Q: What is the starting design, and how does it sit?

A: It is a nanobody against a SWIM zinc finger family protein from Selenomonadaceae.

Target sequence: MRKVYQVTGSHGTPYEVVLTDEDGVLRAHCTCPAGSFGTLCKHVLRIIGENQEAYQALKQHGLSDYYDQFLTKNAEAEKLKREAAIYKKNLARKLLG

Starting nanobody: QVQLVESGGGLVQAGGSLRLSCAASGFTSSIKIMGWYRQAPGKEREFVAAINLFIGATYYADSVKGRFTISRDNAKNTVYLQMNSLKPEDTAVYYCAVATRFGFLGEGDFDYWGQGTQVTVSS

The predicted pose of the binder on its target:
Amino acid sequence: MRKVYQVTGSHGTPYEVVLTDEDGVLRAHCTCPAGSFGTLCKHVLRIIGENQEAYQALKQHGLSDYYDQFLTKNAEAEKLKREAAIYKKNLARKLLG
Amino acid sequence: QVQLVESGGGLVQAGGSLRLSCAASGFTSSIKIMGWYRQAPGKEREFVAAINLFIGATYYADSVKGRFTISRDNAKNTVYLQMNSLKPEDTAVYYCAVATRFGFLGEGDFDYWGQGTQVTVSS
């Protein structure tokens, strides 16, 4: 199986996300700069969340839990990052005064 | 015009249950994700739960997993949060949130927010 999705980058640049399932191995690639360096980019992650067929492919290969956990942990990490910034700001007020 | 209306908040004893509802109306773009955040006094707003309306996947913060369940009513553009085994730590204002574009469940990935409904859990 090979599926190609068209995506638009932040500056309007067109990219492609390609999903392949060959010999029971699911692979993803994006033509954006991050994808070209072998990074799992936001475009691939977005395609998975927006396409039932793509998400089901992950599920069929036992990979959807990794995707779901990434989203959940990303949401929780955002809060922790804001909390850390508050402590840093409070420390700065004391040390740099 | 876009509206998000939360209901179902209130006062409940520890160990009890509440069911929150969020009804969405007036959207011209398709709703991709609906979810719940909460904010206790003096704390940062935190993710609670979300549902992807396109793929059906549900997501839960670790602090609520196993106790809270998010679900939807496809006929009414409504999502629910069933909250069981409530603890005093669950006391917060609960906000319904909607994303019209897919994101990564960060606060900034949600473009519309409800007014909030108070949940108070007494010991």
């Amino acid at each position: 199986m090979r599926k190609v999705y068209q995506v638009t980058g932040s500056h309007g640049t067109p990219y492609e996300v390609v999903l392949t399932d060959e010999d029971g191995v699911l692979r993803a690639h994006c033509t954006c700069p991050a994808g070209s360096f072998g990074t799992l980019c936001k475009h691939v992650l977005r395609i998975i969340g927006e396409n039932q067929e793509a998400y089901q492919a992950l599920k069929q290969h036992g990979l959807s839990d990794y995707y779901d956990q990434f989203l959940t942990k990303n949401a929780e990490a955002e809060k922790l990052k804001r909390e850390a910034a508050i402590y840093k700001k409070n420390l700065a007020r004391k040390l740099l005064g | 015009q876009v509206q998000l209306v939360e209901s179902g908040g209130g006062l409940v004893q520890a160990g009890g249950s509440l069911r929150l509802s969020c009804a969405a109306s007036g959207f011209t773009s398709s709703i991709k994700i609906m979810g719940w955040y909460r904010q206790a006094p003096g704390k940062e707003r935190e993710f609670v739960a979300a549902i992807n309306l396109f793929i059906g996947a549900t997501y839960y913060a670790d602090s609520v997993k196993g106790r809270f369940t998010i679900s939807r009513d496809n006929a009414k553009n409504t999502v629910y949060l069933q909250m069981n085994s409530l603890k005093p730590e669950d006391t917060a204002v609960y906000y319904c949130a909607v994303a019209t574009r897919f994101g990564f469940l960060g606060e900034g990935d949600f473009d519309y927010w409800g007014q909030g409904t108070q949940v108070t859990v007494s010991s």

Numbering runs sequentially along each chain, not by an antibody scheme. All structures and binding outcomes here are computed, not measured.

The binder lies against target helices. CDR2 meets the target's G49, Q52, Y55, D68 and L71, while CDR3 spans K42 to E50 and F70 to R82. The binder's framework residues E44, E46 and D62 form salt bridges with the target's R82, K79 and K73, respectively.

Q: In CDR2, the binder's I55 packs against the target's G49, Q52 and Y55. Would I55->S count as affinity maturation?

A: No, it erodes predicted affinity. Serine only grazes Q52 and is probably too small and polar to cover this patch.

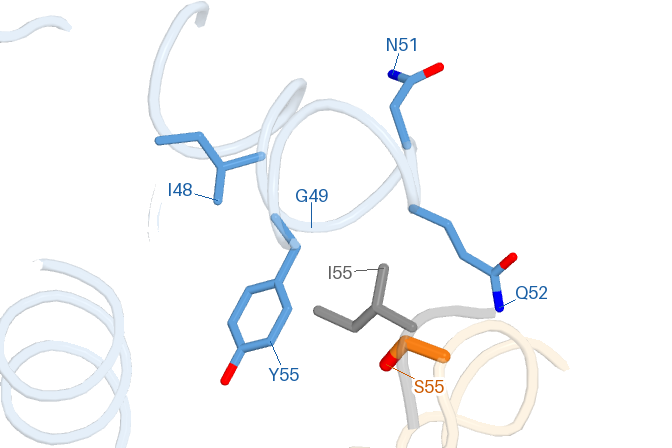
I55->S near the target's G49, Q52 and Y55, with the old side chain gray, the new one orange and target residues blue. Only one of the repeated predictions is pictured each time, with dashes for its possible hydrogen bonds; the discussion ignores those that don't recur across predictions.

Q: True or false: I55->R, at the same spot, makes a weaker binder.

A: True, it is predicted to be weaker. Arginine keeps the target's Q52 and Y55 and hydrogen-bonds to the G49 backbone, but that apparently cannot replace a compact hydrophobic group.

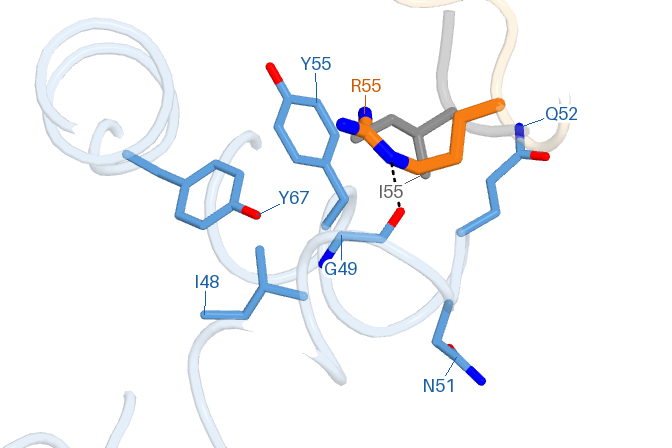
I55->R near the target's G49, Q52 and Y55.

Q: The binder's L105, in CDR3, rests on the target's L71. How would binding shift with L105->G?

A: It would likely weaken sharply, and no reliable pose emerges. Glycine removes the leucine-to-leucine contact and may loosen the loop.

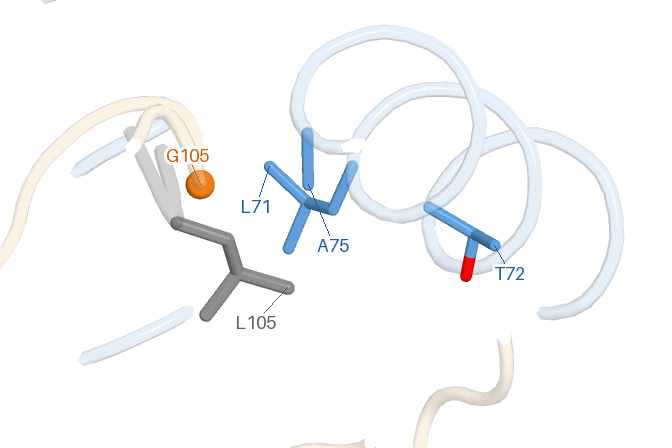
L105->G near the target's L71, T72 and A75.

Q: Next door, F104 contacts the target's K42, L45, F70 and L71, and its backbone hydrogen-bonds to N74. Would F104->M mature affinity?

A: Yes, predicted affinity improves, and this mutant becomes the incumbent. Methionine keeps everything except K42. Its flexible chain may fit the hydrophobic cluster better than a rigid ring.

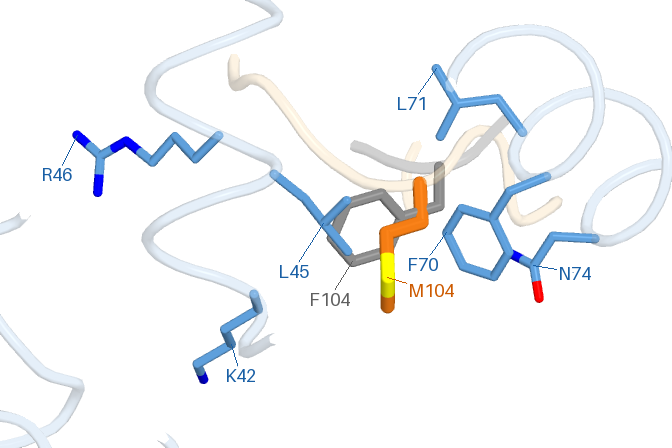
F104->M near the target's K42, L45, F70, L71 and N74.

Q: The binder's Y59, in CDR2, lies against the target's D68 and L71. True or false: Y59->D weakens binding.

A: True, and the predicted loss is large, with no dependable pose. Aspartate presumably gives up the ring's packing while bringing a negative charge near D68.

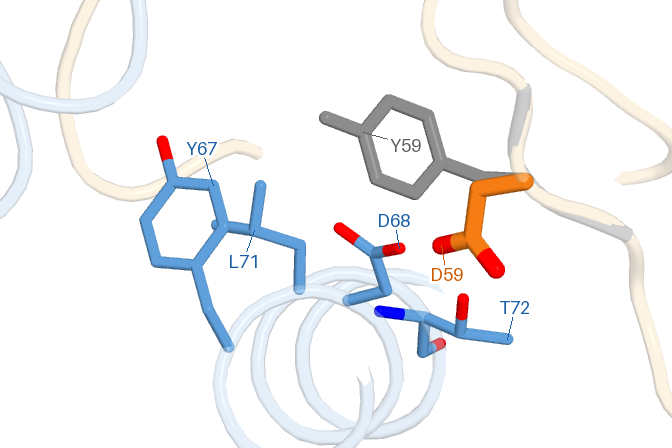
Y59->D laid onto the incumbent's pose, near the target's D68 and L71.

Q: How would binding shift if L105, on the target's L71, took the mutation L105->Q?

A: It would probably weaken greatly, and the placement is uncertain. Glutamine is near leucine in size, so its polarity is the likely problem.

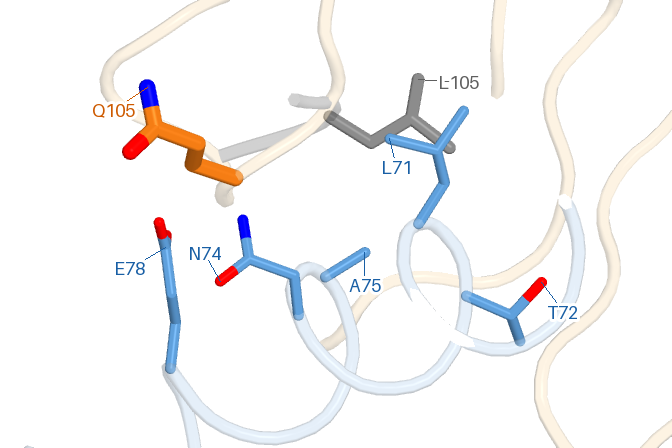
L105->Q laid onto the incumbent's pose, near the target's L71 and A75.

Q: Would L105->Y, at that same contact, be a maturing change?

A: No, predicted affinity drops steeply. Tyrosine still touches the target's L71, and the binder's Y59 gains a hydrogen bond to D68, so the contacts don't explain it. The site may need leucine's shape.

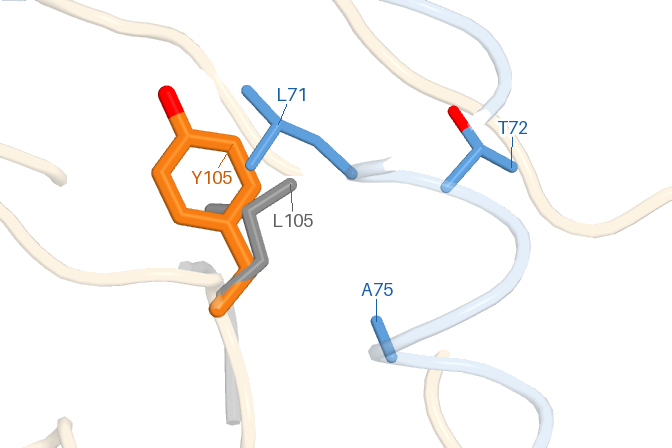
L105->Y near the target's L71, T72 and A75.

Q: In the incumbent, I55 touches the target's G49 and Y55. True or false: I55->N weakens binding.

A: True, the prediction is weaker. Asparagine keeps Y55 but loses G49, again suggesting that a polar group covers this patch poorly.

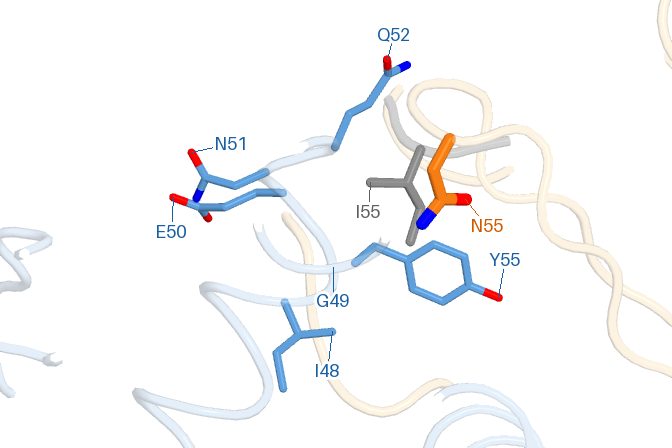
I55->N near the target's G49, Q52 and Y55.

Q: F102, in CDR3, lies on the target's R46, G49 and E50. How would binding shift with F102->Y?

A: It would likely weaken. Tyrosine loses R46, the binder's I55 slips from G49 toward Q52, and its R101 nears the like-charged R46. The added hydroxyl may be hard to accommodate.

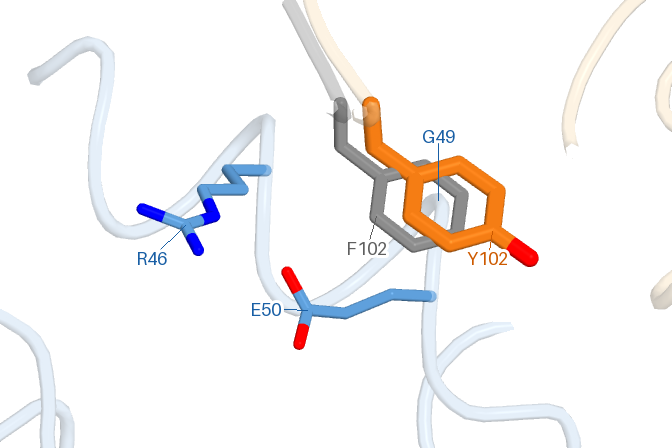
F102->Y near the target's R46, G49 and E50.

Q: With M104 present, would I55->S, at the target's G49 and Y55, mature affinity?

A: No, this time the predicted erosion is large. Serine loses both contacts and just brushes Q52, so the isoleucine seems to matter in either background.

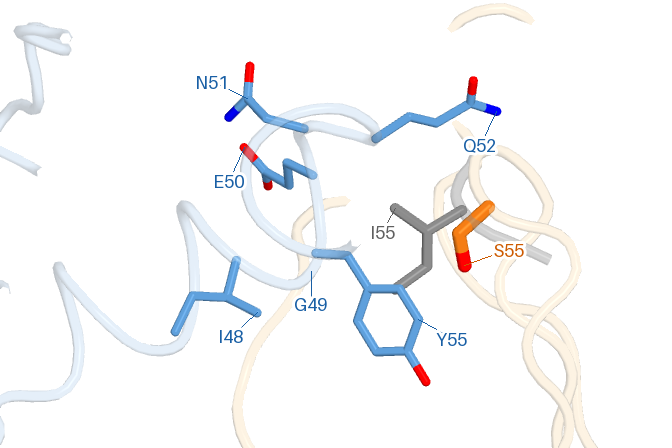
I55->S near the target's G49, Q52 and Y55.

Q: True or false: Y59->F, where tyrosine meets the target's D68 and L71, weakens binding.

A: False; predicted binding barely shifts, and the incumbent stays. Phenylalanine keeps both contacts, suggesting the hydroxyl is dispensable.

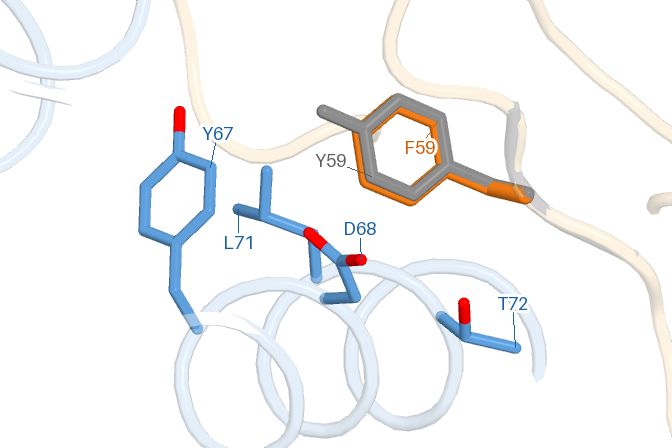
Y59->F near the target's D68 and L71.

Q: E107, in CDR3, forms a salt bridge with the target's R82. How would binding shift with E107->N?

A: It would probably weaken severely, and no trustworthy pose is found. Shorter and neutral, asparagine cannot form that bridge, which may anchor the loop.

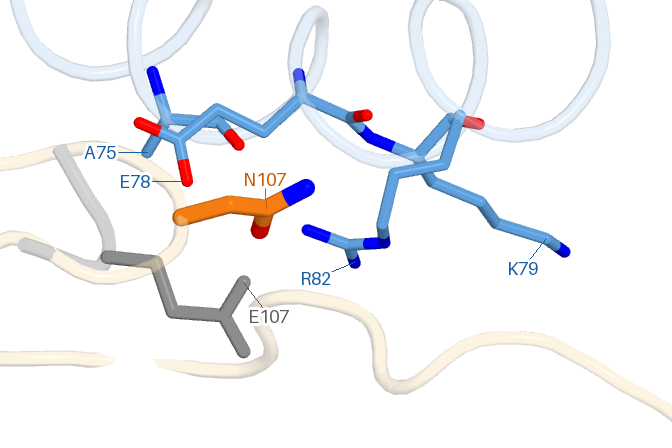
E107->N laid onto the incumbent's pose, near the target's E78 and R82.

Q: Would Y59->M, replacing the ring on the target's D68 and L71, mature affinity?

A: No, predicted affinity falls. Methionine keeps L71 but trades D68 for T72. A flat ring seems to suit this surface better.

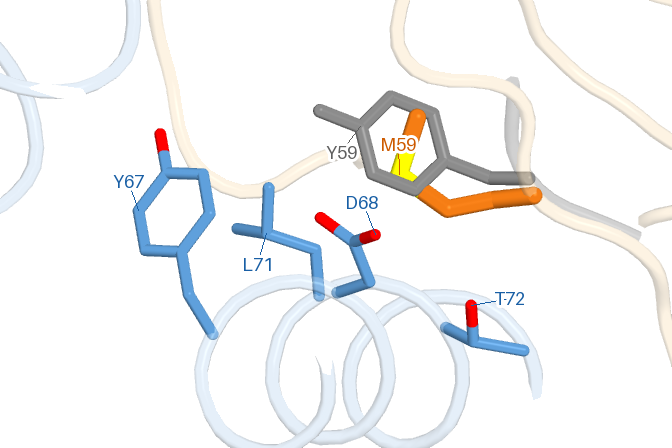
Y59->M near the target's D68, L71 and T72.

Q: F54, in CDR2, only skims the target's G49, E50 and Q52. True or false: F54->I weakens binding.

A: False, it is predicted to bind more strongly and becomes the incumbent. Isoleucine packs against E50, and the binder's F102 gains a backbone hydrogen bond to that residue. The smaller side chain may let both loops settle.

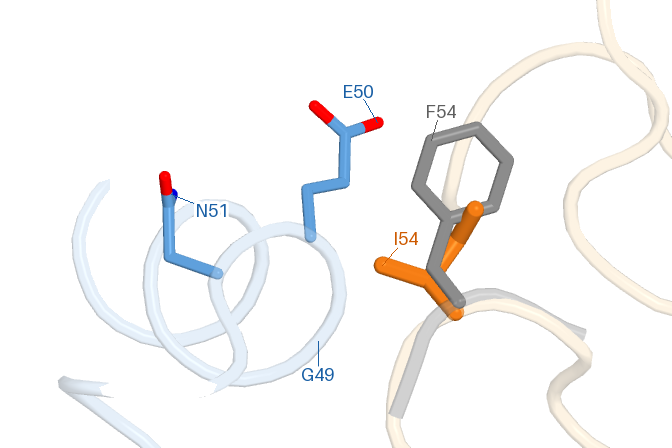
F54->I near the target's G49, E50 and N51.

Q: G103, in CDR3, has only a glancing contact with the target's L71. How would binding shift with G103->S?

A: It would probably not shift, so glycine stays. Serine is just as peripheral, and the binder's F102 exchanges L71 for Y67 to little apparent effect.

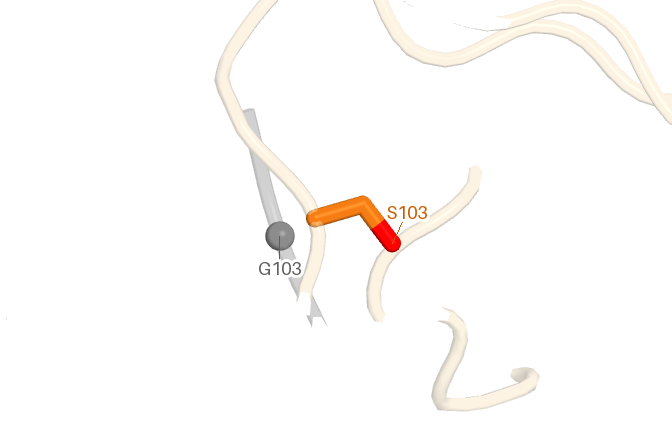
G103->S, with no target residue close enough to be drawn.

Q: M104 sits against the target's L45, F70 and L71, with a backbone hydrogen bond to N74. Would M104->W mature affinity?

A: No, it erodes predicted affinity. Tryptophan keeps those contacts and reaches K42, but the binder's F102 loses its contact with L45 and its hydrogen bond to E50. The bulky ring may crowd the loop.

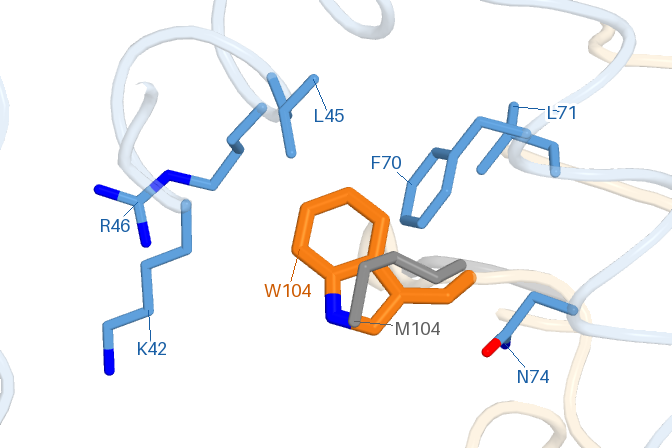
M104->W near the target's K42, L45, F70, L71 and N74.

Q: F102 now touches the target's L45, R46, G49, E50 and L71, and its backbone hydrogen-bonds to E50. True or false: F102->V weakens binding.

A: False, predicted binding strengthens, making this mutant the incumbent. Valine retains only G49 and E50, including the hydrogen bond. Lost contacts don't explain a gain, though a small branched residue may sit more easily here than either aromatic ring.

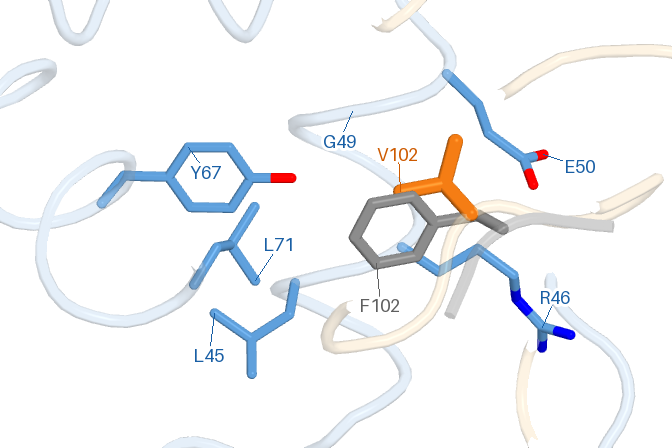
F102->V near the target's L45, R46, G49, E50 and L71.

Q: How would binding shift with I55->D, where isoleucine still covers the target's G49 and Y55?

A: It would likely weaken drastically, with no convincing pose. Aspartate probably sacrifices hydrophobic packing and is costly to strip of water.

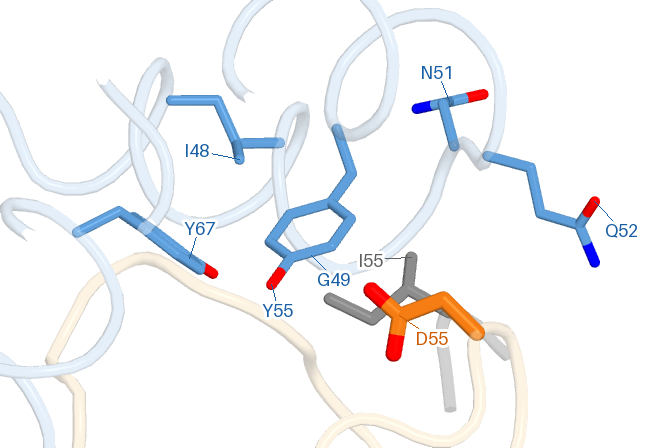
I55->D laid onto the incumbent's pose, near the target's G49, Q52 and Y55.

Q: Which design comes out best?

A: The one carrying F104->M, F54->I and F102->V. It is predicted to bind far better than the start, with a confidently modelled interface.

Final sequence: QVQLVESGGGLVQAGGSLRLSCAASGFTSSIKIMGWYRQAPGKEREFVAAINLIIGATYYADSVKGRFTISRDNAKNTVYLQMNSLKPEDTAVYYCAVATRVGMLGEGDFDYWGQGTQVTVSS

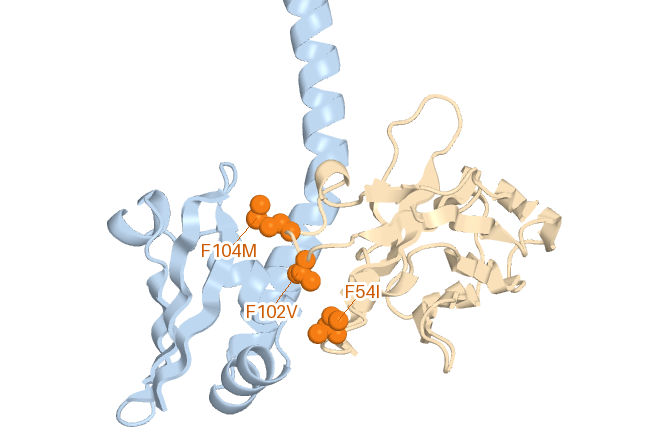
The final complex, with the target pale blue, the binder pale orange and side chains that differ from the start as orange spheres.

Q: What does this target want from a binder?

A: The predictions favor well-fitted hydrophobic side chains. Around the target's L71, they favor leucine at binder position 105, an aromatic ring at 59, and methionine at 104, which also reaches the target's L45 and F70. Along the target's G49, E50 and Y55, they favor branched aliphatic residues: the binder's I54, I55 and V102.

They also favor keeping the binder's E107 paired with the target's R82. The framework salt bridges persist, though no mutant tests them, and binder position 103 accepts glycine or serine.

They argue against polar or charged residues at 55, aspartate or methionine at 59, and glycine, glutamine or tyrosine at 105. Aromatic rings fare worse than slimmer side chains at 54, 102 and 104, even where they touch more of the target.